# Shaping a nanobody against a Weissella UPF0342 protein

The target was the UPF0342 protein QX99_01092 from Weissella, or possibly one domain of it. Its site was mostly helical, mixing aromatic and methionine side chains with polar ones.

Target sequence: MINIYDNVNAVATDLRETAQYKTLRDAVEALNGNAEAKAVFQRFQQAQMEINQSMQAGQEPAPEQVGAWQEIAGEMDKHDALKTMMEAEQAVNQLLMEINNIITKPIAELYGQD

Starting nanobody: QVQLQESGGGLVQAGGSLRLSCAASGGLALFVVLAWFRQAPGKAREFAAGIRNLGDSTDYEDSVKGRFTISRDNAKNTMYLQMNSLKPEDTAVYYCAATVQYFGGGWFQPSSYDYWGKGTQVTVSS

Predicted starting complex, target first:
Amino acid sequence: MINIYDNVNAVATDLRETAQYKTLRDAVEALNGNAEAKAVFQRFQQAQMEINQSMQAGQEPAPEQVGAWQEIAGEMDKHDALKTMMEAEQAVNQLLMEINNIITKPIAELYGQD
Amino acid sequence: QVQLQESGGGLVQAGGSLRLSCAASGGLALFVVLAWFRQAPGKAREFAAGIRNLGDSTDYEDSVKGRFTISRDNAKNTMYLQMNSLKPEDTAVYYCAATVQYFGGGWFQPSSYDYWGKGTQVTVSS
Repeated sequence: MINIYDNVNAVATDLRETAQYKTLRDAVEALNGNAEAKAVFQRFQQAQMEINQSMQAGQEPAPEQVGAWQEIAGEMDKHDALKTMMEAEQAVNQLLMEINNIITKPIAELYGQD
Repeated sequence: QVQLQESGGGLVQAGGSLRLSCAASGGLALFVVLAWFRQAPGKAREFAAGIRNLGDSTDYEDSVKGRFTISRDNAKNTMYLQMNSLKPEDTAVYYCAATVQYFGGGWFQPSSYDYWGKGTQVTVSS
């Protein structure tokens, strides 16, 4: 009997050894050690949560919320630690997309997709 | 309510170009990740290109890399997909998608997106 979950767990273990994962880990650690950049990231997370609450209530965000978001976006661009983390997240996302393409290829082949 | 609206689709000959637009009510600045997905007849909706609102990072599916360019225009609150060197296999309904939630991966998955346009048809003839 094939246990696909054992192999999936092994992939997750191997993920931790990839250059992409290690770069993201290091970027997160560097952010956590940079009080100013971390504070900006926390403000970003708080603003995102507030906007999400308004949109879930069926409301467009107020002009004040839009302005605050734009200010926070500008603040994030000033911190190399945040830019580095976002680049590292992109690399992990690309890796995950490649893994997904490998896993789903057998299904795509059933429908004649090359 | 926030709504996304695609435009710019149509019929084009192979080797040609199209530029898709996605306008959002309330502006694009609120979204953390913006993306284009496509759905060919009889197939699943698949990631084509994505752009983060912060840091200017872009991602492309391998079959469109080098031919498609995702961008945004803050003054017009519009995201674009420039599609060059079009092939018949690019024929699909193209959807813009967006999310306000920040997370550390998986932006290629449709389930990661909260907001979707209605789609615009792109047909590439041989």

No binding was measured; all structures and outcomes came from computation. Numbering runs sequentially along each chain rather than following an antibody scheme. Every replacement was made in the nanobody and judged against the baseline, the best design up to that point.

## The loops facing Phe44 and Glu89

The first design changed tyrosine 102 to glutamine and glycine 105 to alanine, and the predicted outcome was a wash. In CDR3, Tyr102 had lain against target Phe41, Phe44 and Glu89, hydrogen bonding to the last, whereas glutamine only grazed target Gln48. Ala105 settled against target Val92 and Asn93, perhaps compensating. The starting design remained the baseline.

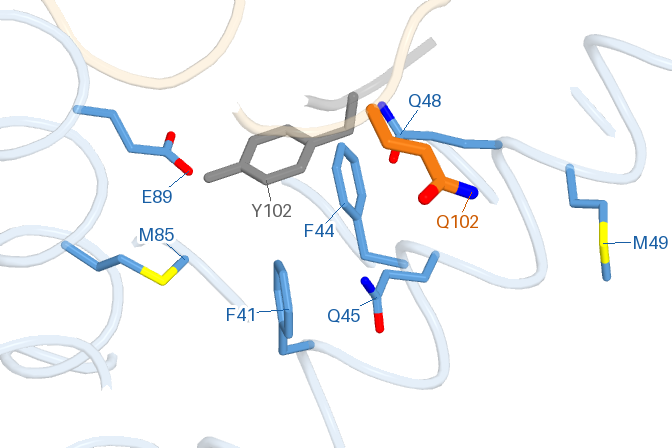
Tyrosine 102 to glutamine near target Phe41, Phe44 and Glu89, with the old side chain gray, the new one orange and target residues blue. Throughout, dashed lines are the polar contacts of just the one model drawn; only those that persist from model to model count as bonds in the text.

After alanine 29 to phenylalanine, arginine 52 to tyrosine and glycine 55 to asparagine, computed affinity was about the same. In CDR2, Tyr52 rested on target Gln90, giving up the arginine's salt bridge to Glu89 and hydrogen bond to the Met86 backbone. Phe29 exchanged a backbone hydrogen bond to target Trp69 for packing on Val66 and Gln70, while Asn55 hardly reached the target. None was kept.

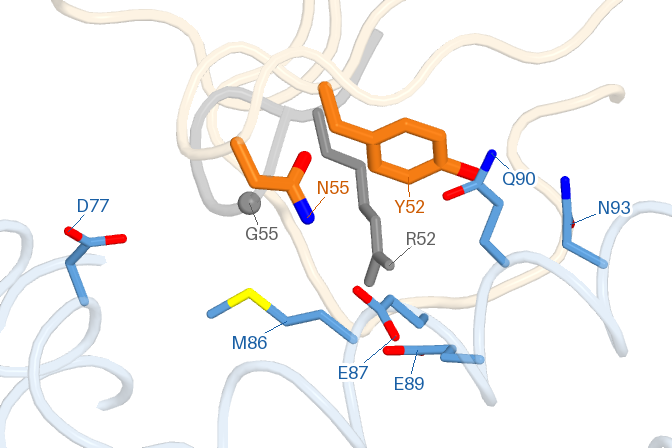
Arginine 52 to tyrosine and glycine 55 to asparagine, near target Met86, Glu89 and Gln90.

With leucine 30 to asparagine, leucine 54 to lysine and tyrosine 102 to aspartate, binding was expected to weaken sharply, and no reliable complex emerged. Leu30 had covered target Pro61 and Val66, and Leu54 had sat among target Phe44, Ala73, Met76 and Met86. Polar or charged groups plausibly suited these greasy surfaces poorly, and Asp102 risked repelling target Glu89, but the causes could not be separated.

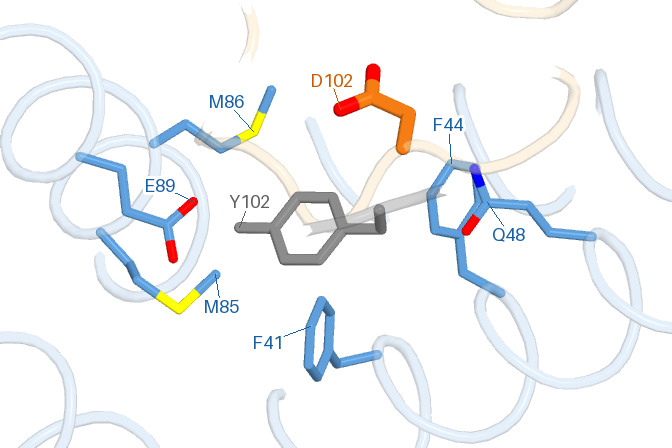
Tyrosine 102 to aspartate, near target Phe41, Phe44 and Glu89.

## The flanks at Val66 and Asn93

For leucine 30 to phenylalanine, the modelled result was a gain. This CDR1 residue moved from target Pro61 and Val66 to Ile51, Met55 and Pro61, and the broader ring probably covered that hydrophobic patch more fully. This design became the baseline.

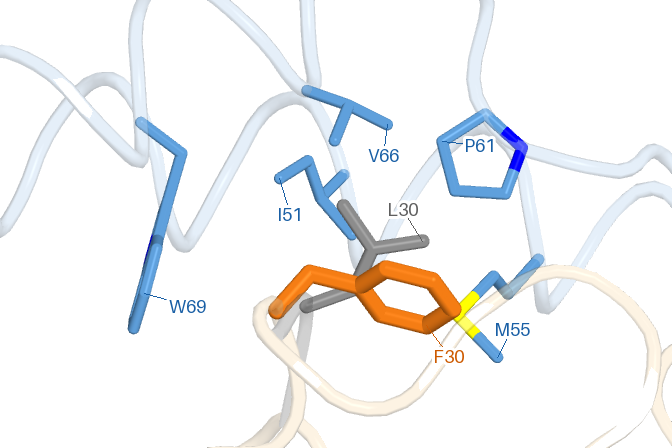
Leucine 30 to phenylalanine, among target Ile51, Met55, Pro61 and Val66.

After glycine 106 to serine and phenylalanine 108 to asparagine, predicted affinity was far lower, with no dependable binding pose. The Gly106 backbone had hydrogen bonded to target Asn93, and Phe108 had lain across target Leu96, Met97 and Asn100. Losing that aromatic cover, or restricting the glycine's backbone, could have been responsible.

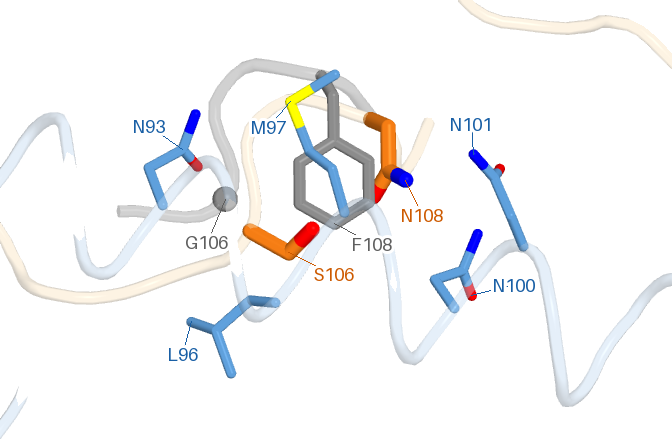
Glycine 106 to serine and phenylalanine 108 to asparagine, near target Asn93, Leu96 and Met97.

When alanine 29 to phenylalanine was tried alone, binding was expected to persist essentially unchanged. The alanine had touched target Gln70, and the ring lay on Val66 and Trp69 instead. Extra hydrophobic contact here brought no evident benefit, so alanine stayed.

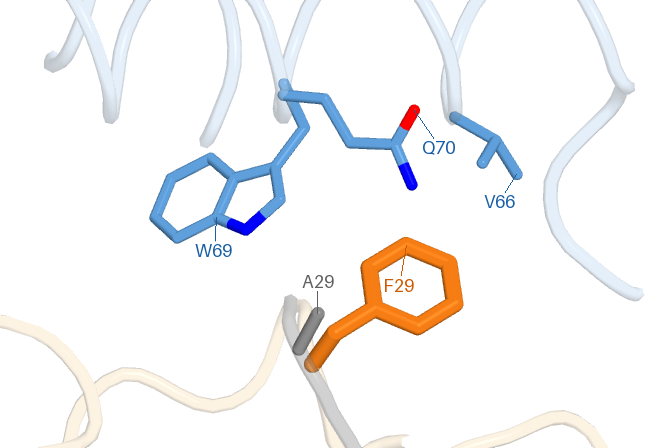
Alanine 29 to phenylalanine, beside target Val66, Trp69 and Gln70.

Glycine 105 to leucine came out roughly even with the baseline in predicted binding. Glycine had only skimmed target Asn93 and Leu96, while leucine leaned on Glu89, Val92 and Asn93. There was room for bulk, but this partly polar surface may have offered little reward. The baseline stood.

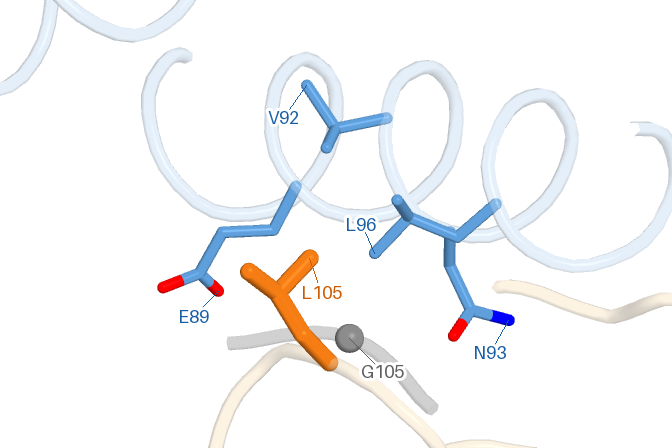
Glycine 105 to leucine, near target Glu89, Val92 and Asn93.

## CDR2 against Met86

After arginine 52 to tyrosine on its own, computed affinity fell steeply, and the nanobody could not be placed with confidence. Arg52 had packed on target Met86, hydrogen bonded to its backbone and paired with Glu89, a charge pairing tyrosine cannot make. Yet this replacement had been tolerated alongside Phe29 and Asn55 on the earlier baseline, so its cost apparently depended on context.

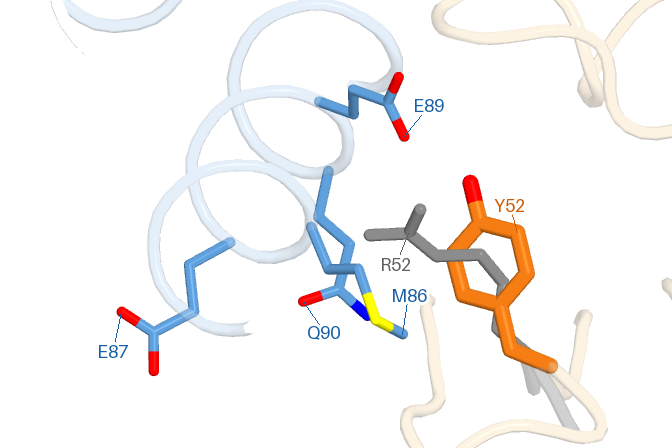
Arginine 52 to tyrosine, facing target Met86, Glu89 and Gln90.

With leucine 54 to glutamine, the model indicated weaker binding. Leucine had nestled among target Phe44, Ala73, Met76 and Met86, whereas glutamine only brushed that pocket, probably because an amide gains little from nonpolar walls. A new hydrogen bond from binder Ser57 to target Gln90 did not rescue the design.

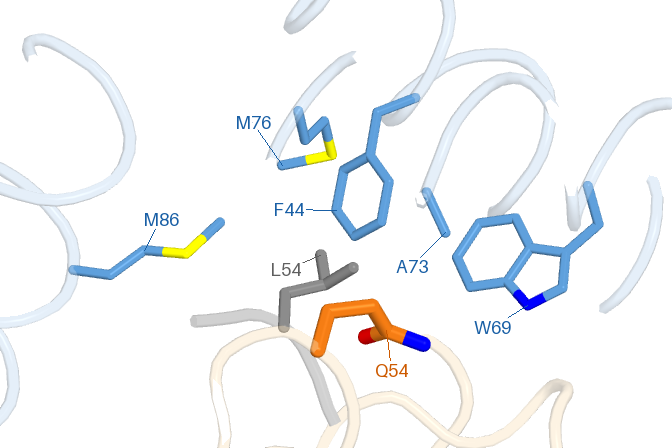
Leucine 54 to glutamine, beside target Phe44, Ala73, Met76 and Met86.

## CDR1 and CDR3, from Gln48 to Asn93

The predicted outcome for valine 100 to glycine was a loss. Val100 had packed on target Asn52 and Met55, with a backbone hydrogen bond to Gln48. Glycine made only a backbone hydrogen bond to Asn52, which suggested that side-chain packing mattered here.

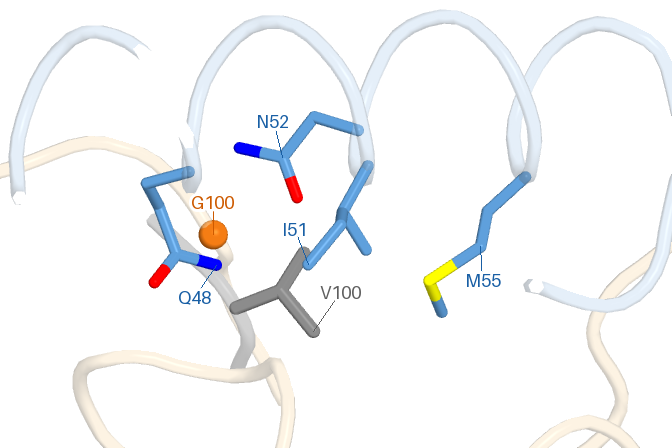
Valine 100 to glycine, near target Gln48, Asn52 and Met55.

After phenylalanine 31 to isoleucine, valine 32 to leucine and glutamine 101 to isoleucine, expected affinity was much lower, and no credible complex formed. Phe31 had rested on target Met55 and Val32 on target Gln48, with Gln101 just reaching Gln48 and Asn52. All the new side chains were hydrophobic, so shape may have been the problem, though no single replacement could be blamed.

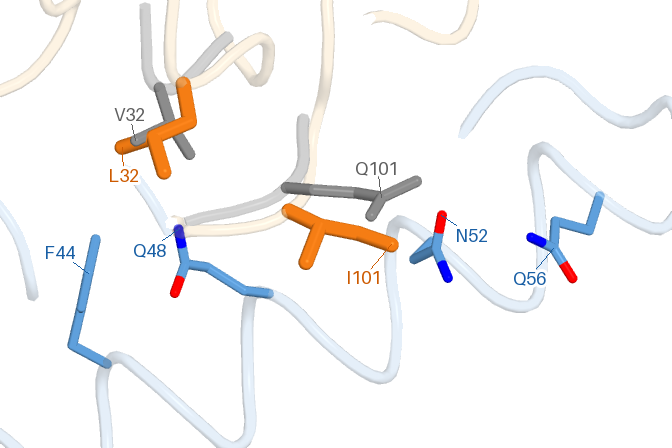
Valine 32 to leucine and glutamine 101 to isoleucine, near target Gln48 and Asn52.

When tryptophan 107 was changed to leucine, the interaction was predicted to weaken. Leucine kept the packing and backbone hydrogen bond to target Asn93 but lacked the indole's reach to Glu89 and Gln90. Binder Arg52 also lost its salt bridge, and binder Asp59 its hydrogen bond to Asn93, so the large ring may have supported its neighbors.

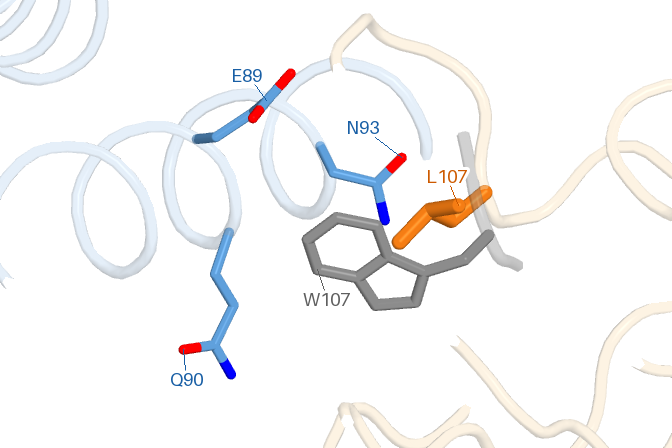
Tryptophan 107 to leucine, against target Glu89, Gln90 and Asn93.

Valine 32 to proline together with valine 100 to leucine gave a computed gain. Pro32 stayed on target Gln48, while Leu100 packed on Gln48, Ile51 and Asn52, giving up Met55 and the backbone hydrogen bond. Binder Phe30 picked up target Val66, and binder Phe103 reached target Phe41. Better packing or a stiffer CDR1 may have outweighed losing the Arg52 and Tyr102 polar links to target Glu89. Both replacements entered the baseline.

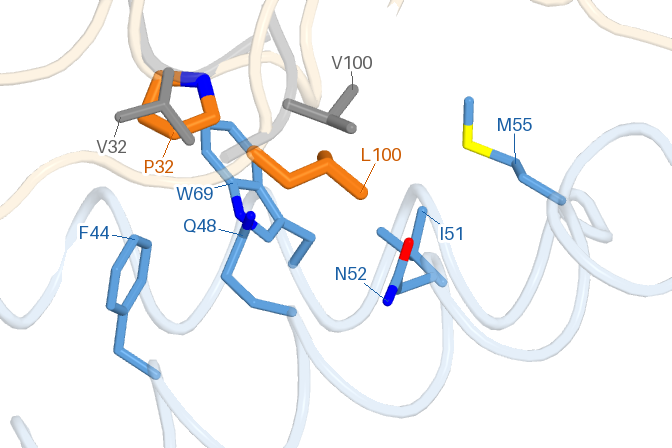
Valine 32 to proline and valine 100 to leucine, near target Gln48, Ile51 and Asn52.

## The CDR3 tip and neighboring loops

After tyrosine 102 to leucine, phenylalanine 103 to leucine and glycine 104 to proline, modelled affinity dropped greatly. Phe103 had spanned target Phe41, Phe44, Met85, Met86 and Glu89; leucine retained only Met85 and Glu89, although Leu102 added Phe41 and Phe44 to its Met86 contact. Proline lost the glycine's backbone hydrogen bond to Glu89. Removing both rings may have been the cost, one that the returning Arg52 salt bridge did not repay.

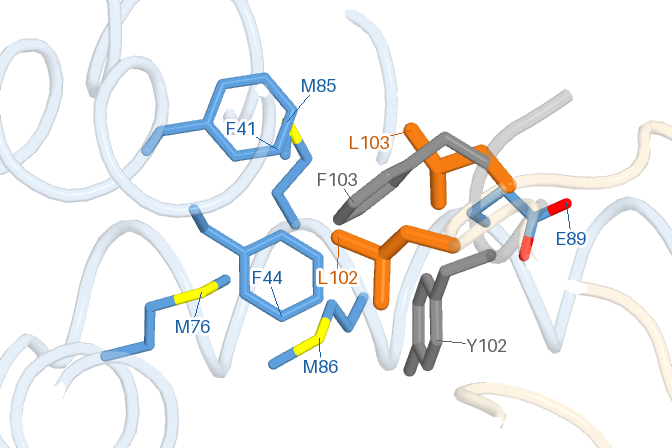
Tyrosine 102 to leucine and phenylalanine 103 to leucine, near target Phe41, Phe44, Met85 and Met86.

With glycine 104 to proline, glycine 105 to leucine and glutamine 109 to leucine, binding was expected to strengthen. Both glycines' backbone hydrogen bonds to target Glu89 disappeared, Pro104 and Leu105 only skirted target Asn93, and position 109 made no lasting contact before or after. Binder Arg52, however, regained its hold on target Met86 and Glu89. The benefit was perhaps indirect, through a less flexible loop, and all three were carried forward.

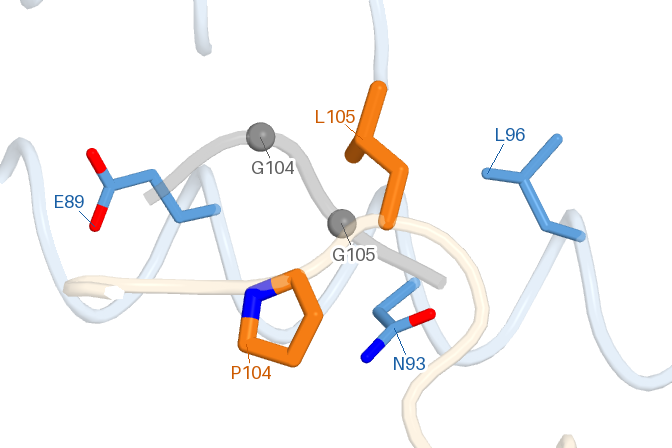
Glycine 104 to proline and glycine 105 to leucine, near target Glu89, Asn93 and Leu96.

For phenylalanine 31 to leucine, the prediction was a large loss. The ring had lain on target Met55, a favorable pairing of aromatic and sulfur, while leucine found no stable partner. Binder Tyr102 and Phe103 also slipped off target Glu89, and binder Asp62 came near the like-charged target Glu98, suggesting a wider shift in the pose.

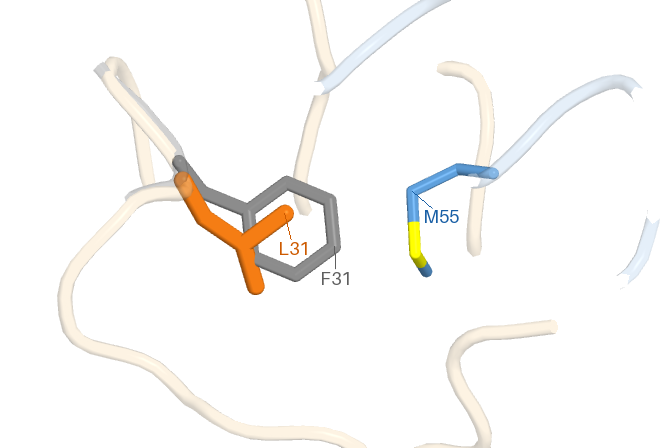
Phenylalanine 31 to leucine, beside target Met55.

After leucine 54 to arginine, computed affinity was far lower. Arginine formed a salt bridge with target Asp77 and still touched Ala73 and Met86, but left Phe44 and Trp69, while binder Tyr102 lost target Glu89. As with glutamine, a polar group seemed a poor exchange for filling this hydrophobic pocket.

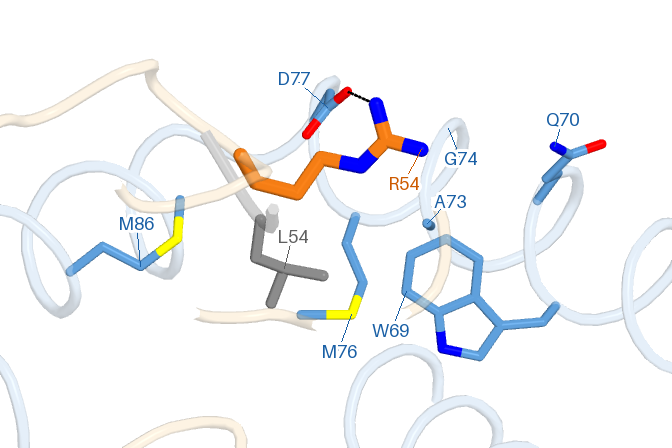
Leucine 54 to arginine, near target Trp69, Ala73, Asp77 and Met86.

## The whole interface

The best design carried Phe30, Pro32, Leu100, Pro104, Leu105 and Leu109. It was predicted to bind far better than the start, with a confidently modelled interface.

Final nanobody: QVQLQESGGGLVQAGGSLRLSCAASGGLAFFPVLAWFRQAPGKAREFAAGIRNLGDSTDYEDSVKGRFTISRDNAKNTMYLQMNSLKPEDTAVYYCAATLQYFPLGWFLPSSYDYWGKGTQVTVSS

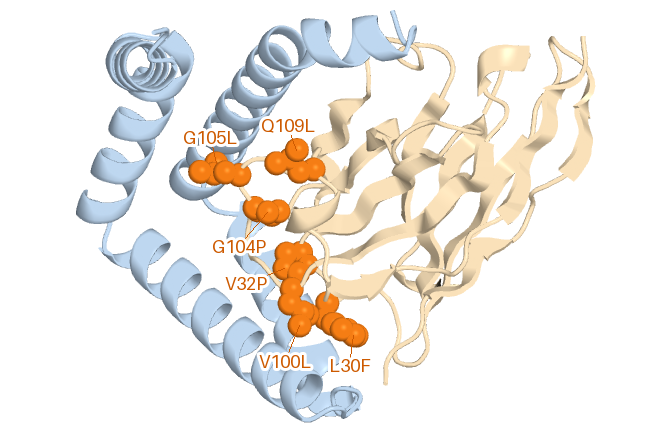
The final complex, with the target pale blue, the nanobody pale orange and side chains differing from the start as orange spheres.

The predictions favored hydrophobic side chains of the right shape: binder Phe30 over target Ile51, Met55, Pro61, Val66 and Trp69, Phe31 on target Met55, and Leu54 among target Phe44, Trp69, Ala73 and Met86. Position 100 needed a side chain, with leucine favored in company with Pro32. On the more polar stretch, they favored binder Arg52 facing target Glu89 and Trp107 against target Gln90 and Asn93.

Evidence from grouped replacements was less certain, but supported keeping the rings at binder positions 102 and 103, Gly106 with Phe108 near target Asn93 and Met97, and Pro104, Leu105 and Leu109 as a set. Extra bulk at 29 or 105 alone offered little. The predictions argued against shrinking residues 31, 100 or 107, and against polar or charged groups at 54, even when a salt bridge was available.